Engineer: The surface this nanobody covers on its target, a DUF4325 domain-containing protein from Gammaproteobacteria, spans strands and neighbouring helices, with hydrophobic side chains lying among charged ones.

The target sequence is: MINIVIAKDFSKTPFGRYTTDSPNSAERFRRDFLVPAFKSGEQDVVVDFRGIAYGIGSSFLEEAFGGLVRKEGLAKSRLKGRLVIKSDMPFYKEQIEKFIDIAEPEAS

The starting nanobody is: QLQLVESGGGLVQAGGSMRLSCAASGTFIPYYMGWHRQAPGKQRELVAKIILAYPTYDDSVKGRFTISRDNTKNTVYLQMNSLKVEDTAVYYCAARYNSYDDDLYWGQGTQVTVSS

Predicted starting complex, target first:
Amino acid sequence: MINIVIAKDFSKTPFGRYTTDSPNSAERFRRDFLVPAFKSGEQDVVVDFRGIAYGIGSSFLEEAFGGLVRKEGLAKSRLKGRLVIKSDMPFYKEQIEKFIDIAEPEAS
Amino acid sequence: QLQLVESGGGLVQAGGSMRLSCAASGTFIPYYMGWHRQAPGKQRELVAKIILAYPTYDDSVKGRFTISRDNTKNTVYLQMNSLKVEDTAVYYCAARYNSYDDDLYWGQGTQVTVSS
């Protein structure tokens, strides 16, 4: 089980879609945490949202998690079978699942 | 049991370069790998760490040192450029498997000596 604690390991203030928006962007989180975690074996990947200073916007969640399908080409079934969301707010899990469900691979 | 074996230390002139390696034993790649250093008479301090693919550096080494990892060799590297005499220390590799763990596994250390 791989446990990513956003507030401890990445940032207490995740913000923005792209690295041009912020050093704590969704694109960086996807690239540096999510992709390596899913590629490092078949373990469950726990993403823990507790301890962030402000809420996380839907643009961040869509770019980080929907981008796993759209930009990184990871299969939805593989993500759903392994991704575990820990949060005080069940809304994050619901949004993340929706963003993965509706995402389509972008042209390579 | 996790064992960490450092290599690559030695003597180098100021302004020179050196690459440290740390091989981790075991079947899993550690979640966290890092380099700490301890100069004589000083406390052991973080130099650089990498969590999955996310690197972080102490301000004193930013732009000069680069941490990287090779998951196929279960190895972390520290590329040290533009070395200064004040970089002289024993460099220790550190690792852990889980972000909820408090304790680090430590290597035995490798001496880096930068002469003027």

Analyst: Every structure and binding outcome here comes from computation rather than measurement. Numbering is sequential along each chain, without an antibody scheme.

Engineer: The first mutant combines F28Y and L52F. Binder Phe28 in CDR1 grazes target Gln43, while Leu52 in CDR2 rests against target Ile4, Phe33 and Ala37. What would you expect that to do to binding?

Analyst: Probably weaken it greatly. No reliable binding pose emerges, so the starting design remains the current lead. Phenylalanine may be too bulky for leucine's site, though either swap could be responsible.

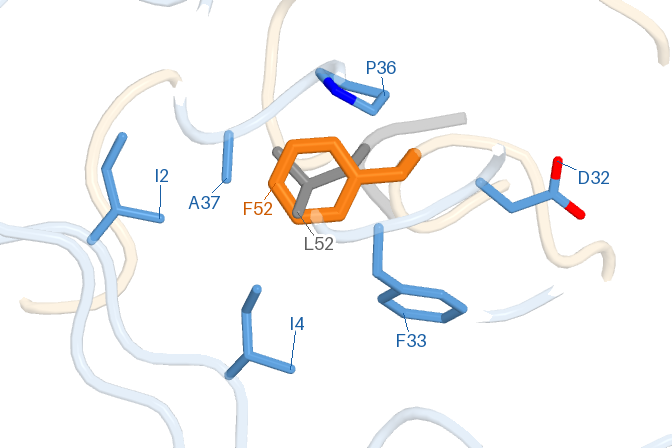
L52F near target Ile4, Phe33 and Ala37, with the old side chain gray, the new one orange and target residues blue. Here and below, any dashes link polar atoms that lie close in one sampled model; the discussion ignores those that don't recur across predictions.

Engineer: Does L52F with Y54R retain less affinity than the current lead? Binder Leu52 covers that same patch, and Tyr54, also in CDR2, lies against target Phe10, Arg28, Asp32 and Phe33.

Analyst: Yes, it is predicted to retain far less, with no dependable pose. Both mutants share L52F, but arginine could also be repelled by target Arg28.

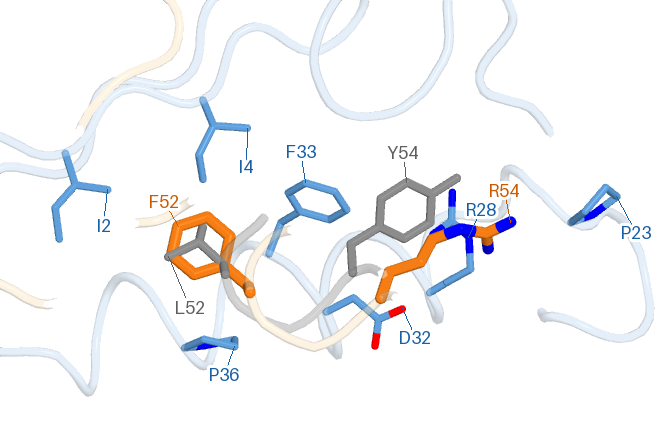
L52F and Y54R beside target Ile4, Arg28, Asp32 and Phe33.

Engineer: Y54S alone removes the ring touching those target residues. Does it weaken binding?

Analyst: No, it strengthens predicted binding, and this becomes the current lead. Ser54 loses target Phe10 but keeps Asp32 and Phe33, and hydrogen-bonds to Arg28. A small hydroxyl side chain probably fits this charged spot more comfortably.

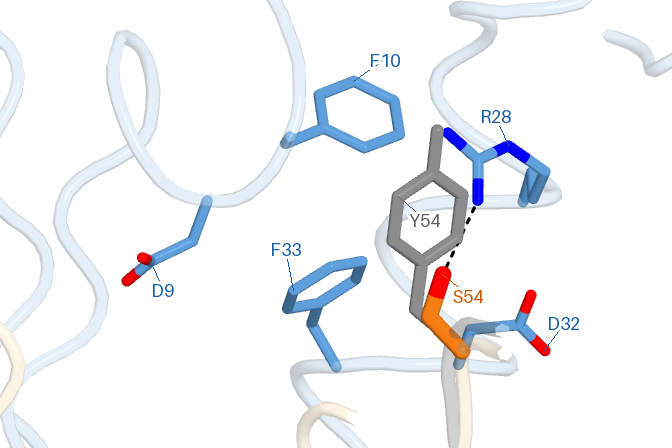
Y54S among target Phe10, Arg28, Asp32 and Phe33.

Engineer: In that lead, CDR1's Tyr31 touches target Ile2, Asn3 and Ile4 and hydrogen-bonds to Asp9, while CDR3's Asn98 only brushes target Asn3. What would you expect from Y31L with N98D?

Analyst: Expect stronger binding, so both swaps carry forward. Leu31 touches only target Ile2, Asp98 hydrogen-bonds to target Asn3, and binder Leu52 gains target Pro36. Target Lys8 is no longer near the like-charged binder Arg96, but loses its salt bridge to binder Asp102 and trades a hydrogen bond with binder Ser99 for packing. The new bond or reduced repulsion may help, but neither swap can be credited alone.

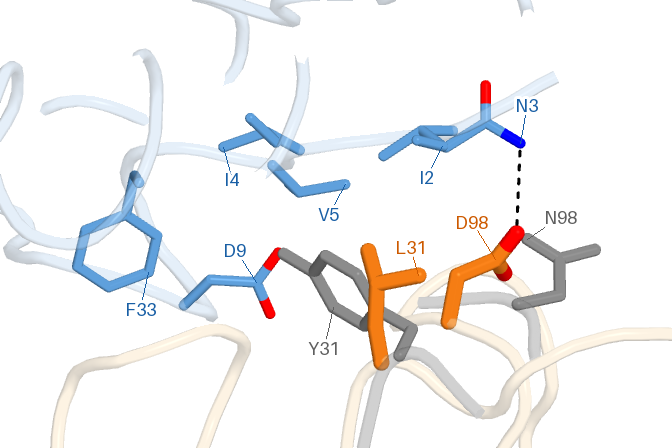
Y31L and N98D near target Ile2, Asn3 and Asp9.

Engineer: How would you describe the impact of S54R, which replaces the serine bonded to target Arg28 and touching Asp32 and Phe33?

Analyst: Strongly negative in the prediction, with no convincing pose. The lead stands. A long, positive side chain plausibly sits badly beside target Arg28.

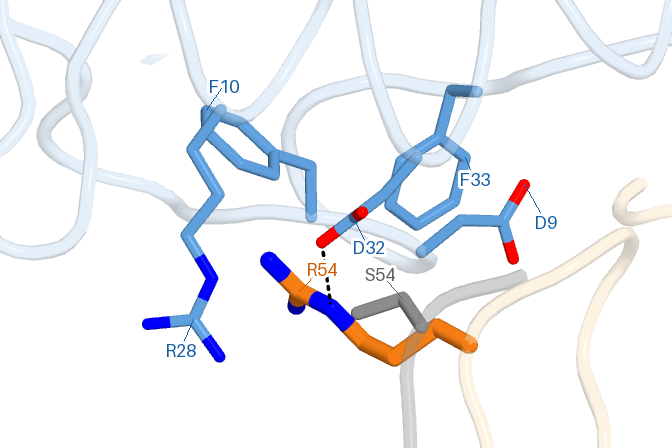
S54R beside target Arg28, Asp32 and Phe33.

Engineer: Binder Ala53 touches target Asp32 and Pro36, and its backbone hydrogen-bonds to that of Asp32. What should A53R do together with S54D, which again replaces Arg28's partner?

Analyst: Weaken predicted binding sharply. Arg53 keeps alanine's contacts and bonds to the backbone of target Arg31. Asp54 forms a salt bridge with target Arg28 but sits near target Asp32. That repulsion may outweigh the gains, though Arg53 could also carry a cost.

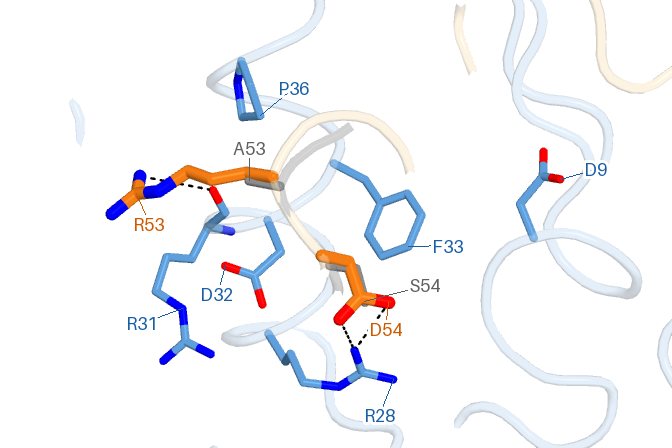
A53R and S54D near target Arg28, Arg31, Asp32 and Pro36.

Engineer: Does A53Y with Y100E retain less affinity? Binder Ala53 sits against target Asp32 and Pro36, while CDR3's Tyr100 lies over target Asn3 and Val5 and hydrogen-bonds to Asp48.

Analyst: Yes, far less as modelled, and the binder's placement is uncertain. Glutamate might be repelled by target Asp48, or tyrosine might crowd the close backbone contact at position 53.

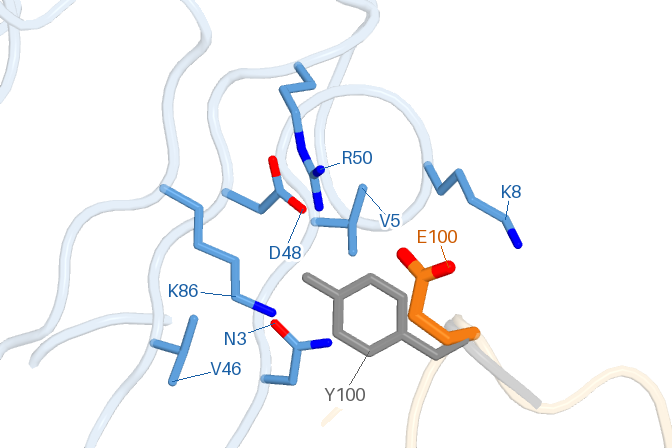
Y100E near target Asn3, Val5 and Asp48.

Engineer: Binder Leu52 now contacts target Ile4, Phe33, Pro36 and Ala37. Binder Ser99 touches target Val5 and Lys8 and hydrogen-bonds to Asp9. Does L52H with S99E weaken binding?

Analyst: Yes, severely in the prediction, leaving no trustworthy pose. Histidine brings polarity to a hydrophobic patch, and glutamate brings negative charge toward target Asp9. Either could hurt.

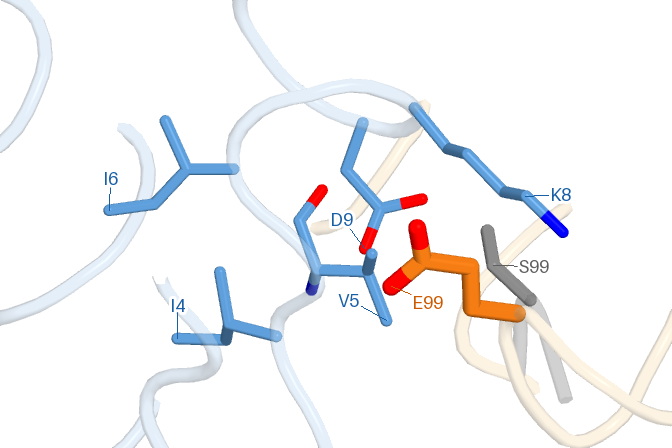
S99E, overlaid on the earlier design's pose, near target Val5, Lys8 and Asp9.

Engineer: What would you expect from L31I with Y100K? Binder Leu31 touches target Ile2, and Tyr100 meets target Asn3, Val5 and Asp48.

Analyst: Expect much weaker binding. Ile31 adds target Asn3, binder Phe28 and Ser99 gain contacts, and Lys100 forms a salt bridge with target Asp48. However, the lysine loses target Val5 and approaches target Arg50 and Lys86, whose positive charges may cancel the benefit.

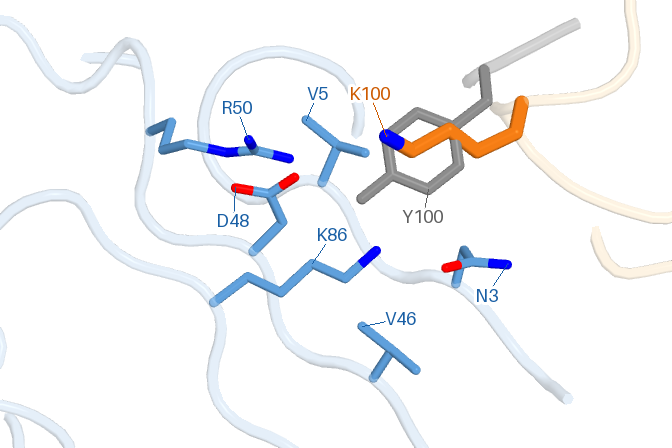
Y100K among target Val5, Asp48, Arg50 and Lys86.

Engineer: How would you describe the impact of L52V with A53Y? Together, the old residues cover target Ile4 and the helix around Asp32, Phe33 and Pro36.

Analyst: Very negative, by the prediction, and no pose is well supported. Valine may be too short for the patch, or tyrosine too large for alanine's space.

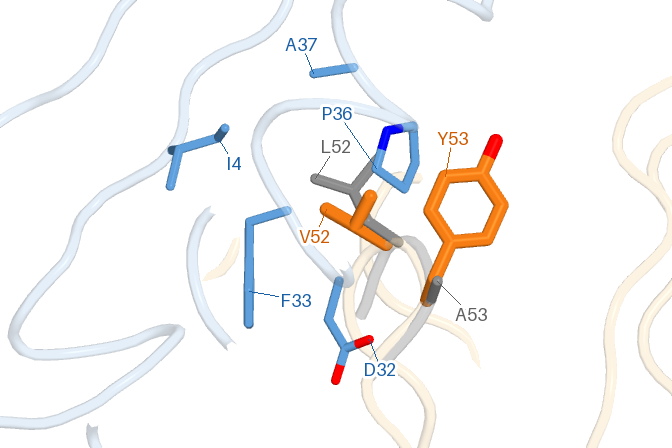
L52V and A53Y, overlaid on the earlier design's pose, near target Ile4, Asp32, Phe33 and Pro36.

Engineer: D98K with Y100I replaces the residues hydrogen-bonded to target Asn3 and Asp48. Does that mutant retain less affinity?

Analyst: Yes, its computed affinity is far lower. Lys98 only skims target Met1 and Asn3, and Ile100 hardly reaches target Val5 and Lys8. Binder Ile29 gains target Ser40, but binder positions 31, 53 and 54 lose contacts. Losing those bonds and the ring probably loosens CDR3's hold.

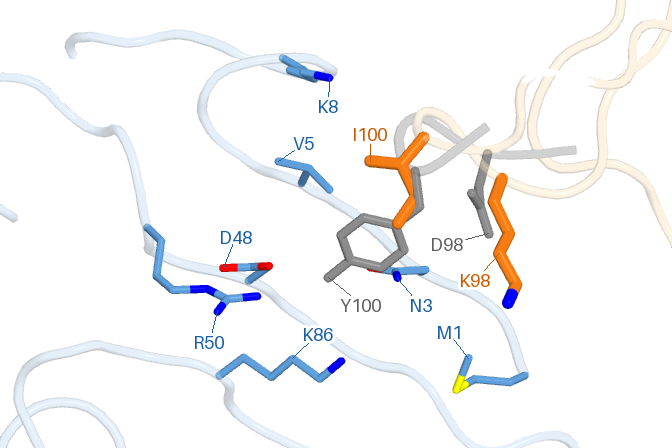
D98K and Y100I near target Asn3, Val5 and Asp48.

Engineer: Neither Ile29 in CDR1 nor Asp101 in CDR3 touches the target consistently. Does I29F with D101E weaken binding?

Analyst: No, it is predicted to strengthen it, making this the current lead. Phe29 settles against target Ile2 and Ser40, while Glu101 makes no lasting contact. Binder Leu31 loses target Ile2, and Ser54 loses target Asp32. The ring's added coverage is the likelier explanation, although the swaps are not separated.

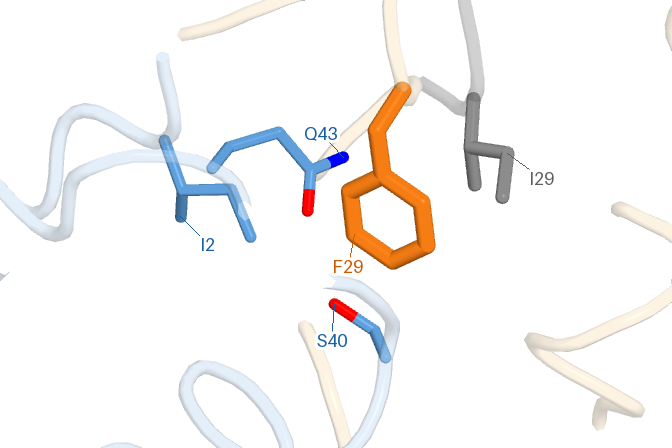
I29F beside target Ile2, Ser40 and Gln43.

Engineer: What would you expect S99G to do? The serine touches target Val5 and Lys8 and bonds to Asp9.

Analyst: Weaken modelled binding considerably. Gly99 makes only a backbone hydrogen bond to target Lys8, which also gains a backbone bond from binder Glu101 and a salt bridge with binder Asp102. These apparently cannot replace serine's contacts, and glycine may also make the loop too flexible.

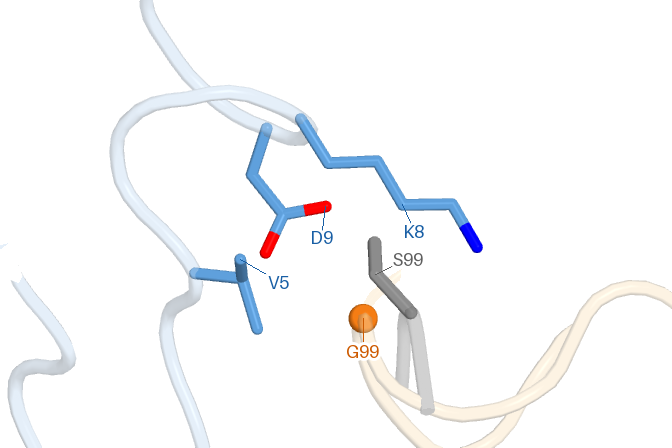
S99G near target Val5, Lys8 and Asp9.

Engineer: L52F with Y100R changes the leucine against target Ile4 and Phe33 and the tyrosine bonded to target Asp48. Does it retain less affinity?

Analyst: Yes, much less is predicted, without a credible pose. Phenylalanine may crowd the patch, and arginine would face target Arg50 and Lys86, as lysine does.

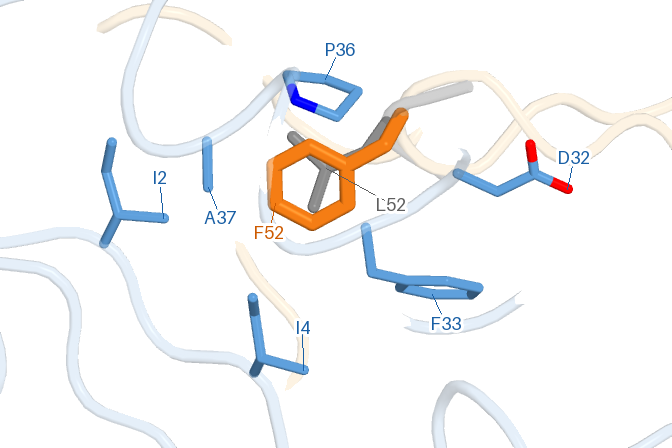
L52F among target Ile4, Phe33, Pro36 and Ala37.

Engineer: S54M with S99E replaces the serines bonded to target Arg28 and Asp9, respectively. Does that weaken binding?

Analyst: Yes, greatly in the prediction. With no settled pose, contacts cannot explain it, but both hydroxyls are gone and glutamate could again be repelled by target Asp9.

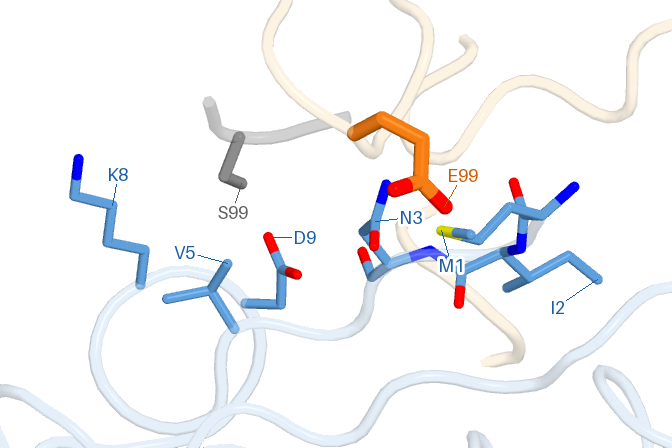
S99E, overlaid on the earlier design's pose, beside target Asn3, Val5, Lys8 and Asp9.

Engineer: What would you expect from F29S with I51Y? Binder Phe29 covers target Ile2 and Ser40, and CDR2's Ile51 touches target Asp9 and Phe33.

Analyst: Expect far weaker binding, with no reliable placement. Serine probably forfeits the ring's packing, while tyrosine may overfill isoleucine's site. The lead is unchanged.

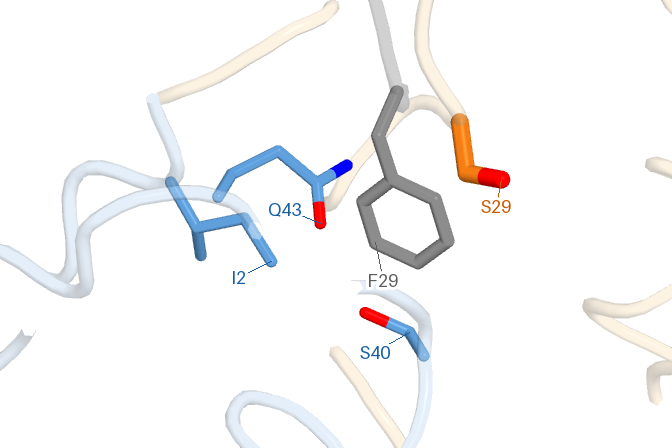
F29S, overlaid on the earlier design's pose, near target Ile2, Ser40 and Gln43.

Engineer: Which design comes out best?

Analyst: The one carrying Y54S, Y31L, N98D, I29F and D101E. Its interface is confidently modelled, and it is predicted to bind far better than the start.

Its sequence is: QLQLVESGGGLVQAGGSMRLSCAASGTFFPLYMGWHRQAPGKQRELVAKIILASPTYDDSVKGRFTISRDNTKNTVYLQMNSLKVEDTAVYYCAARYDSYEDDLYWGQGTQVTVSS

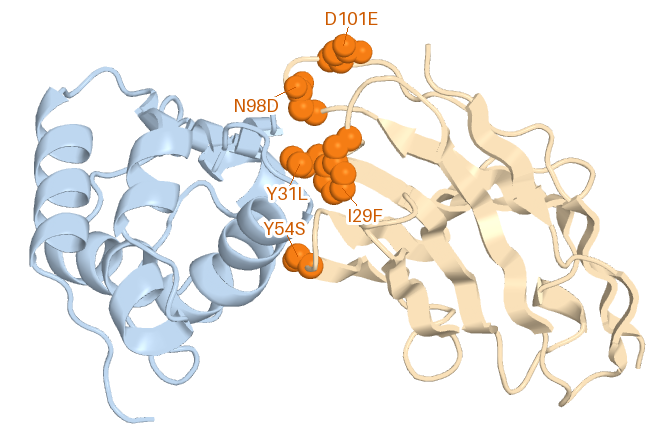
The final complex, with the target pale blue, the binder pale orange and side chains differing from the start as orange spheres.

Engineer: What does this target want from a binder?

Analyst: In CDR2, the predictions favor aliphatic Ile51 and Leu52 around target Phe33, small Ala53 with its backbone bonded to target Asp32, and small, neutral Ser54 bonded to target Arg28. In CDR3, they favor hydrogen bonds from Asp98, Ser99 and Tyr100 to target Asn3, Asp9 and Asp48, respectively, with the tyrosine ring over target Val5. In CDR1, aromatic Phe29 appears to suit target Ile2 and Ser40.

The clearest swaps to avoid are arginine at binder position 54 and glycine at 99. Paired swaps also argue, less directly, against replacing Leu52, enlarging 51 or 53, or placing charge at 99 or 100. Opposite charges lie close together on this target, so a new salt bridge can bring repulsion with it, and the predictions favor neutral hydroxyl side chains at those sites.